We begin with a nanobody of 112 residues that has no settled place on its target: the prediction cannot say with confidence how the two sit together. The target is ribonuclease P protein component 1 from a Candidatus Bathyarchaeota archaeon.

Here is the target sequence: MGKYNMTIPKRLFGNLLGKKIKVIDSRDPTLIGREGIITFETRNMFEIELDNGKRIFIPKKICIFELYYDAKTKIILDGSVLVNRFRRLKKVLRG

And here is the starting binder: EVQLVESGGGLVQAGGSLRLSCVASGITISTTHIAWYRQPPGNERDWVATIYSSSISYADSVKGRFTVSRDNAKNTLYLQMNSLEPEDTATYYCWDLDNNIWGQGTLVTVSS

Every structure and outcome we discuss is computed, and none has been checked at the bench. Residues are numbered sequentially along each chain, not by an antibody scheme. In each round, a script makes substitutions in the best design so far, and we compare the variant with that design.

Round one is D98Y, which trades an acidic side chain in the binder's CDR3 loop for an aromatic one. Without a reliable pose, we cannot say what the aspartate touches. The variant ranks lower. Its own placement is uncertain too, so no contact explains the drop.

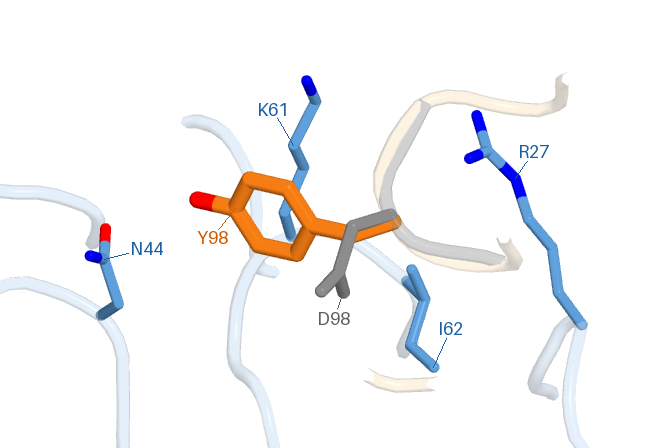
D98Y near target R27, N44, K61 and I62, with the old binder laid onto the new pose, the old side chain gray, the new one orange and target residues blue. Throughout, dashed lines are the polar contacts of just the one model drawn; a bond that most other predictions lack is treated as absent in the text.

Round two moves to CDR1 with H33R, replacing a histidine of unknown contacts with a long, positively charged arginine. This also ranks lower, and the binder remains unplaced.

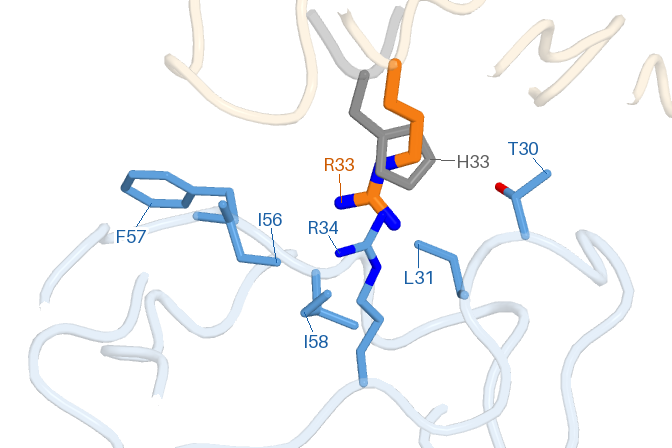
H33R with target T30, L31, R34, I56, F57 and I58.

In round three, D98V/N100T puts beta-branched side chains at two CDR3 positions, neither with an established partner. The pair ranks below the starting design. We get no trustworthy interface, and cannot separate the two substitutions.

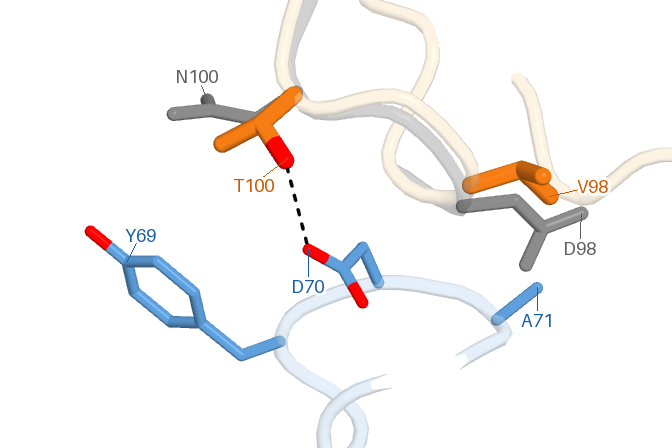
D98V/N100T near target Y69, D70 and A71, with the old binder overlaid on the new pose.

Round four, W95M, exchanges a broad CDR3 ring, whose contacts we cannot yet assign, for a flexible methionine. The result ranks lower. Losing aromatic surface may matter, but the pose is too uncertain to tell.

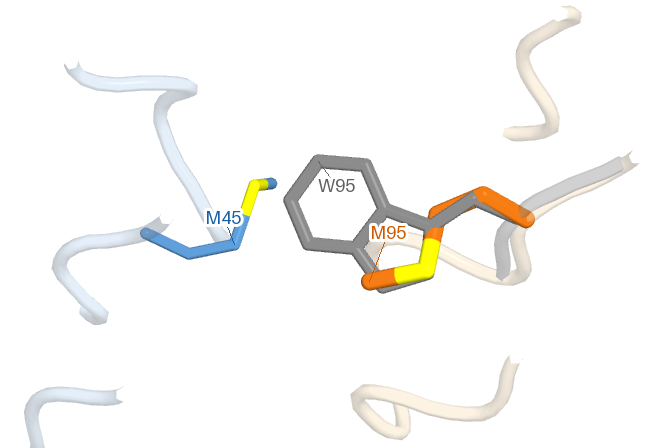
W95M beside target M45, with the old binder laid onto the new pose.

Round five is T31W/N100I, making two polar positions in CDR1 and CDR3 more hydrophobic. Their original contacts are unknown. Again the variant ranks lower, and the added nonpolar surface brings no definite pose.

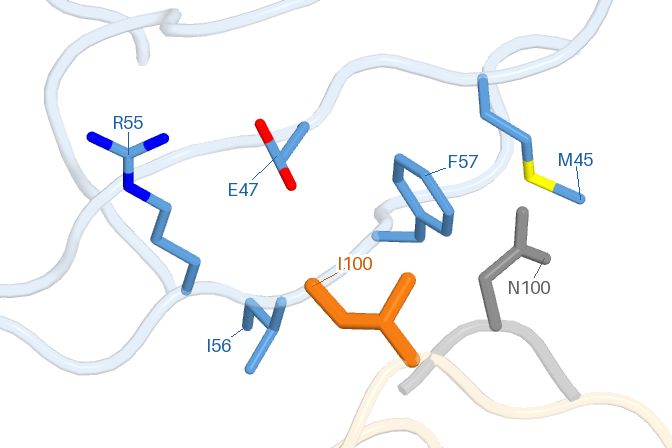
N100I with target M45, E47, R55, I56 and F57.

For round six we turn to CDR2, where Y52R puts a positive charge in place of a tyrosine with no assigned partner. It ranks lower, with no dependable structure to tell us why.

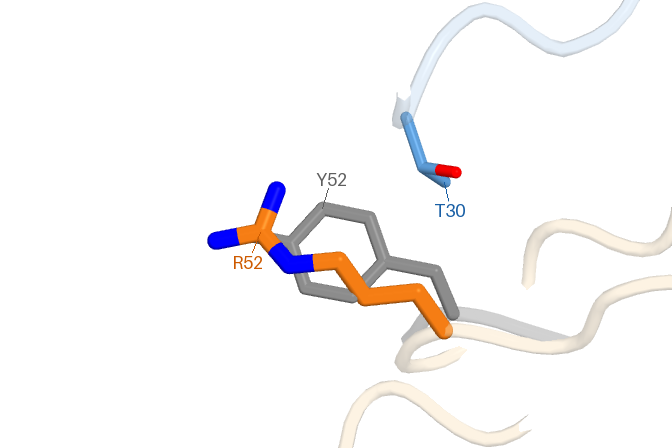
Y52R near target T30, with the old binder superimposed on the new pose.

Round seven, T31Y/Y52Q, adds a ring to CDR1 and removes one from CDR2, at positions whose contacts are still undefined. This combination ranks lower and leaves the placement unresolved. We keep the starting design.

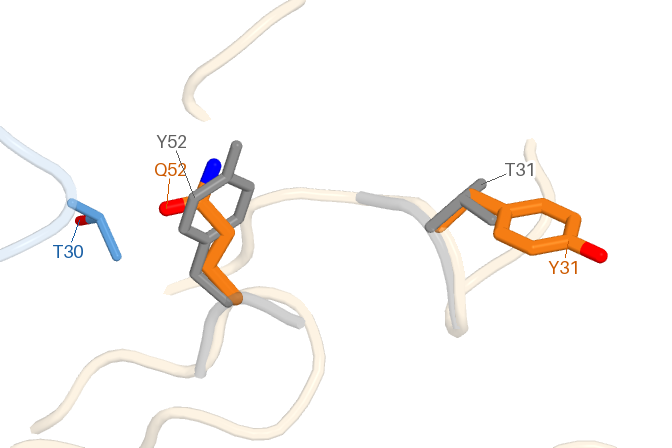
T31Y/Y52Q near target T30, with the old binder laid onto the new pose.

Round eight is L97M in CDR3. A branched leucine, with no contacts we can trust, becomes a longer, unbranched methionine. The variant ranks higher and becomes the best design so far.

Now we have a confident pose. Binder M97 rests against target L31, and its backbone hydrogen-bonds to the backbone of target F57, which lies in a strand. Leucine has the same backbone groups, so the benefit probably comes from fit: a flexible methionine may reach L31 while letting the main chain line up with that strand.

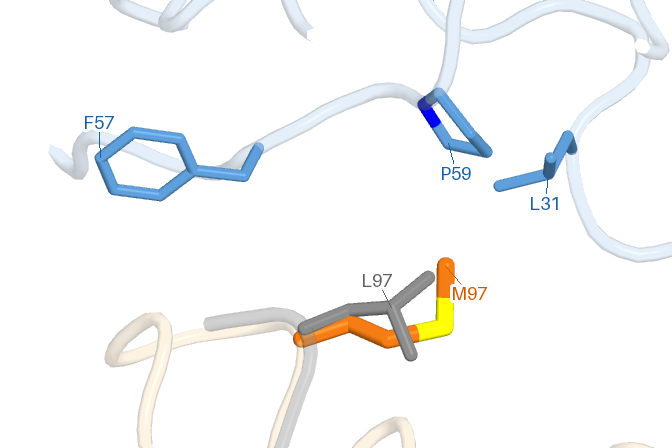
L97M with target L31, F57 and P59.

With M97 in place, round nine tries H33Q/S57H. Binder H33 hydrogen-bonds to target T30 and R34 and also leans on T30. Binder S57, in CDR2, hydrogen-bonds to target D28 and lies against P29. The variant ranks far lower, and the pose becomes uncertain again. Glutamine may miss the ring's hydrogen-bonding geometry, or histidine may crowd the serine's site; either could be responsible.

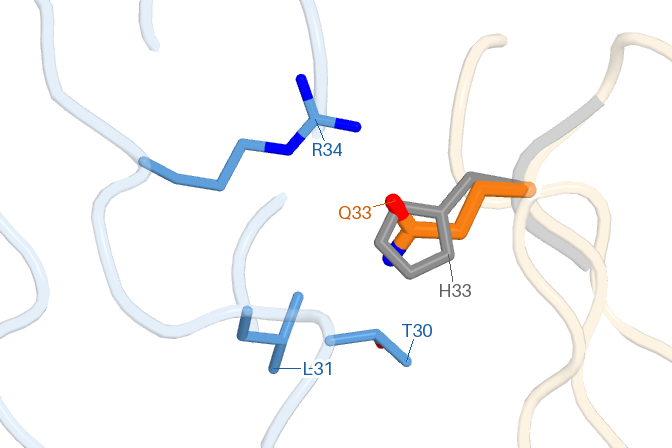
H33Q with target T30, L31 and R34, the variant overlaid on the earlier design's pose.

Round ten changes two CDR2 neighbours, I56L/S57G. The binder's I56 has no consistent contact with the target, while S57 has its hydrogen bond to target D28 and its contact with P29. This pair ranks higher, and we carry both forward.

Binder L56 only grazes target P29 and T30, and G57 just brushes those two and D28. We have given up a hydrogen bond, so the contacts do not readily explain the gain. Glycine may let the loop relax against this surface, but we cannot separate its effect from the leucine's.

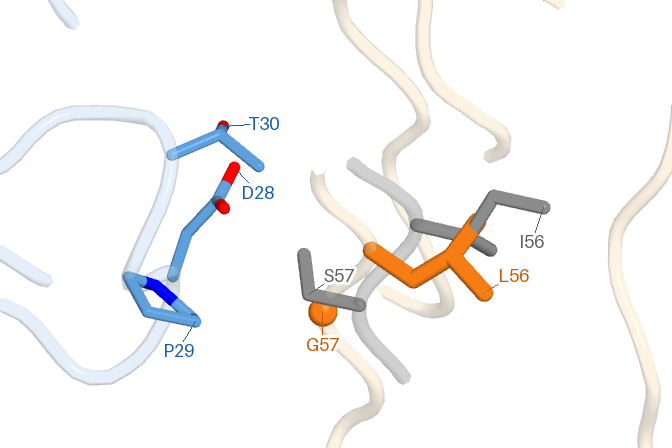
I56L/S57G with target D28, P29 and T30.

Round eleven is H33E/L56V. The histidine still bonds to target T30 and R34, and the leucine lightly touches P29 and T30. The design ranks far lower and can no longer be placed reliably. You might expect glutamate to suit the target's R34, but complementary charge may not replace a ring that both packs and hydrogen-bonds. That is tentative here, since the valine comes along with it.

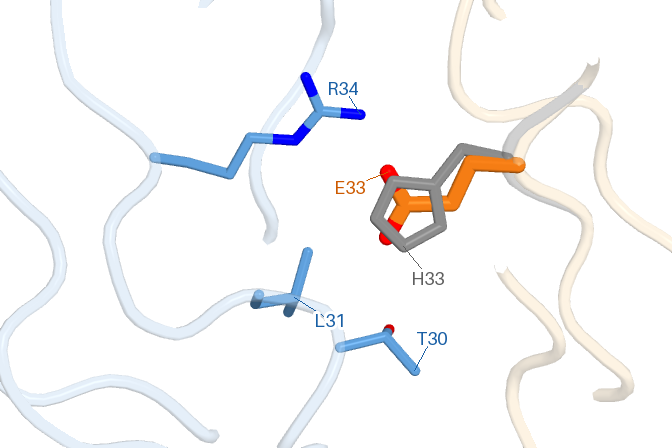
H33E with target T30, L31 and R34, the variant laid onto the earlier design's pose.

Round twelve brings D98Y into the current background, where binder D98 lies against target K54 and forms a salt bridge with it. Tyrosine ranks far lower, leaving no dependable pose. Removing a negative charge beside a basic stretch of the target could be the cause, as could the bulk of the ring.

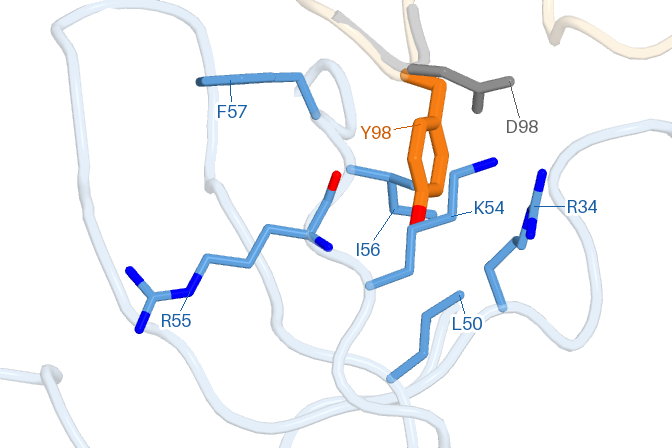
D98Y on the earlier design's pose, with target R34, L50, K54, R55, I56 and F57.

In round thirteen, S55T adds a methyl group to a CDR2 serine that only skims target T30. The variant ranks higher and takes over as the best design so far. Binder T55 now sits against both P29 and T30, in a helical stretch of the target. Plausibly the methyl fills a little space there without demanding much room.

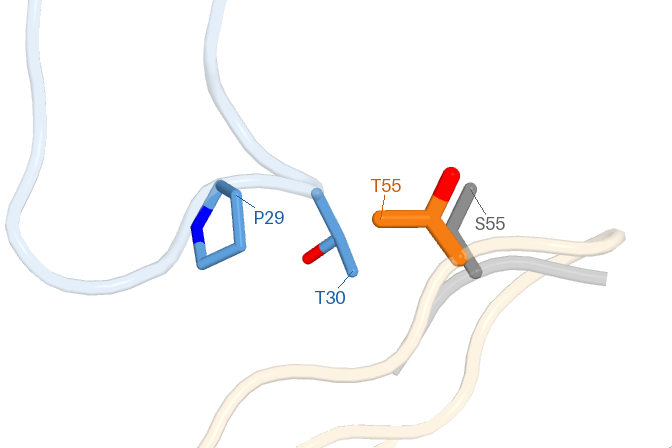
S55T with target P29 and T30.

Round fourteen combines I34L/D98Y. Binder I34, in CDR1, makes no lasting target contact; D98 now lies against target K54 and I56 and keeps its salt bridge to K54. The combination ranks far lower.

Y98 still contacts both residues, but the salt bridge is gone. Elsewhere, binder W47 loses a hydrogen bond to target D28, binder T55 leaves target P29, and binder N100 leaves target M45. Such scattered losses suggest that the binder shifts as a whole.

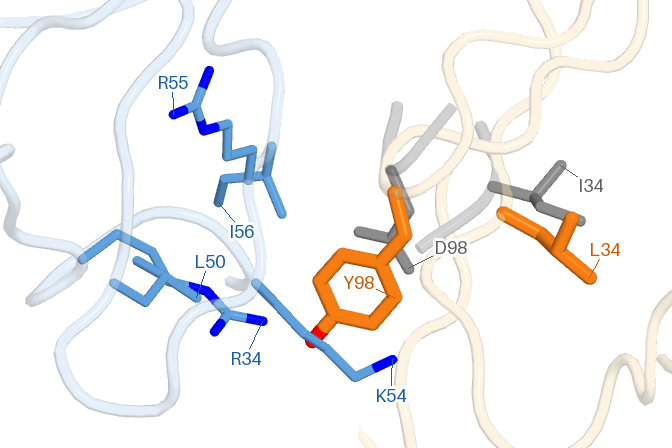
I34L/D98Y with target R34, L50, K54, R55 and I56.

Round fifteen makes D98Y alone, replacing the same aspartate that contacts target K54 and I56. It too ranks far lower, this time without a credible pose. So the tyrosine is enough to cause a large drop, and we learn little about I34L itself.

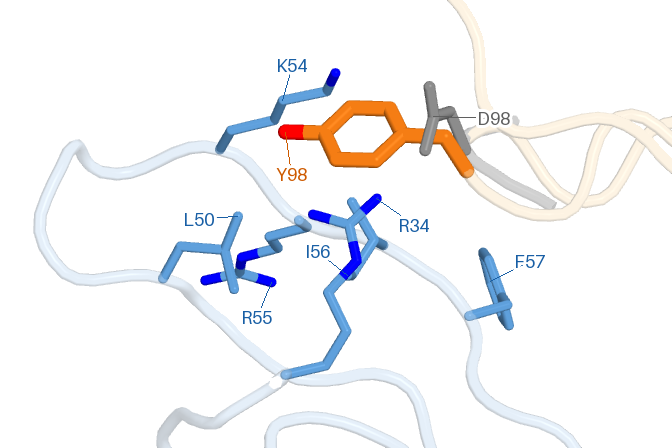
D98Y overlaid on the earlier design's pose, with target R34, L50, K54, R55, I56 and F57.

Round sixteen is D98K/N99S. It reverses the charge that pairs with target K54 and shortens an asparagine that just reaches target F57. This variant ranks lower.

K98 only brushes target R55, I56 and F57, and S99 remains marginal. Binder M97 gains contact with target I56, but binder Y52 loses its packing against T30 and its hydrogen bond to R34, and binder T55 slips off P29. Repulsion between the new lysine and the target's basic residues is a reasonable guess, though the serine may contribute.

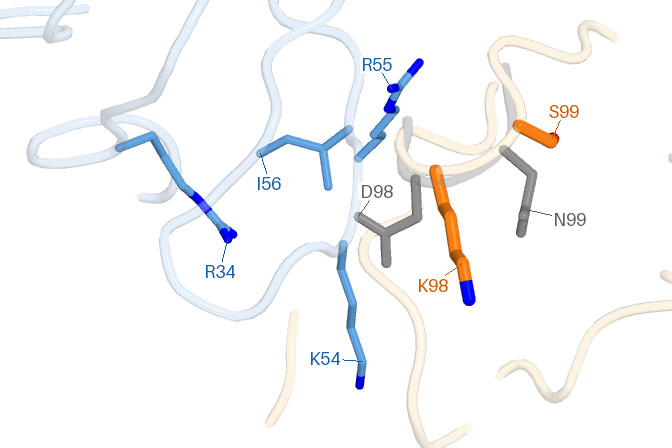
D98K/N99S with target R34, K54, R55 and I56.

Round seventeen, T55S/D98E, restores serine where threonine contacts target P29 and T30, and lengthens the acid that bridges to target K54 and touches I56. The result ranks higher, and we keep both substitutions.

S55 rests on target T30. E98 makes only glancing contact with target R55, I56 and F57, with no salt bridge. Binder H33 gains packing against target I56, while binder W47 loses its hydrogen bond to D28, and binder Y52 loses its T30 contact and its hydrogen bond to R34.

Notice that this design differs from the one in round ten only by D98E, and it outranks a design that had already overtaken that one. So glutamate is favored over aspartate when position 55 is serine. The contacts do not make the reason obvious; perhaps it keeps negative charge near a basic surface while letting the binder settle differently.

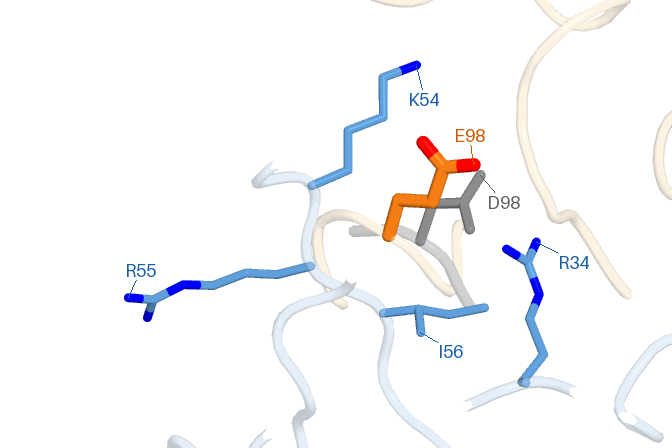
D98E with target R34, K54, R55 and I56.

Round eighteen tries S55Y on the serine now resting against target T30. The design ranks lower. Despite its size, the tyrosine hardly meets T30, which suggests that this spot accommodates a small side chain, serine or threonine, more readily than a ring.

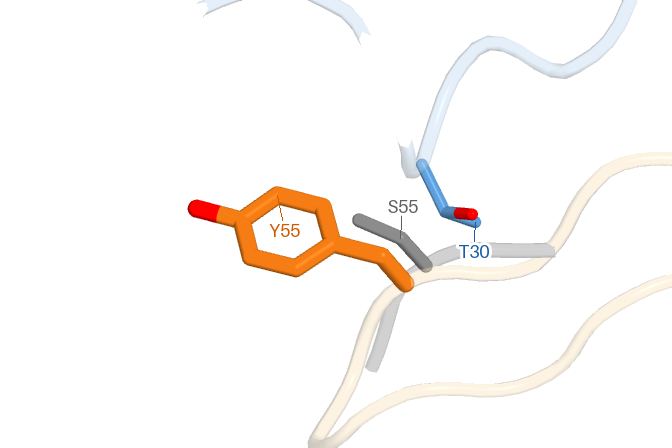
S55Y beside target T30.

Round nineteen is H33E/E98D. Binder H33 hydrogen-bonds to target T30 and R34 and lies against T30 and I56, while E98 skims target R55, I56 and F57. The variant ranks far lower, and its placement is uncertain. Its sequence is simply the round ten design plus H33E. Since that design has a confident pose, H33E is enough to undo it, probably by removing the histidine's combination of packing and hydrogen bonds.

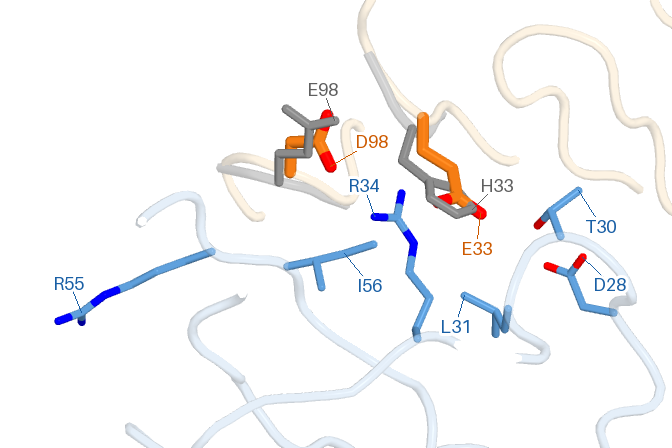
H33E/E98D on the earlier design's pose, with target D28, T30, L31, R34, R55 and I56.

The best design overall is therefore the one from round seventeen, carrying I56L/S57G/L97M/D98E. It ranks far higher than the start, and its predicted interface is confident.

Here is its sequence: EVQLVESGGGLVQAGGSLRLSCVASGITISTTHIAWYRQPPGNERDWVATIYSSSLGYADSVKGRFTVSRDNAKNTLYLQMNSLEPEDTATYYCWDMENNIWGQGTLVTVSS

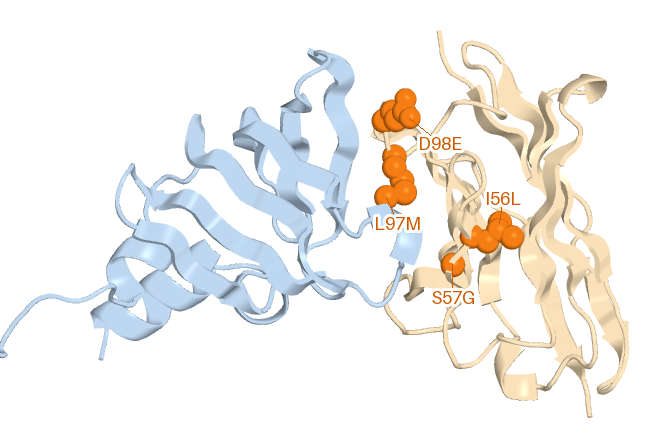
The whole final complex, with the target pale blue, the binder pale orange and the side chains that differ from the start as orange spheres.

So what does this target want from a binder? The predictions favor hydrophobic packing from CDR3: a flexible methionine at 97 against target L31, with its backbone bonded to target F57, and tryptophan at 95 against target M45 and F57. Binder N100 also lies on F57. In CDR1 they favor histidine at 33, which hydrogen-bonds to target T30 and R34 and packs against T30 and I56. Every variant that replaces it ranks lower.

The rest of the modelled interface comes from the framework and CDR2. Binder W47 covers target R27 and D28, and binder T50 hydrogen-bonds to D28 and contacts T30, although neither position is varied here. Binder Y52 leans on target R34. Position 55 does best with a small hydroxyl-bearing side chain beside target T30, and leucine and glycine are favored as a pair at 56 and 57. At 98, the preference is for an acid, with glutamate ahead even without a salt bridge.

For stronger predicted binding, then, keep H33 and M97, avoid tyrosine at 55 and 98, and be wary of removing or reversing the negative charge at 98.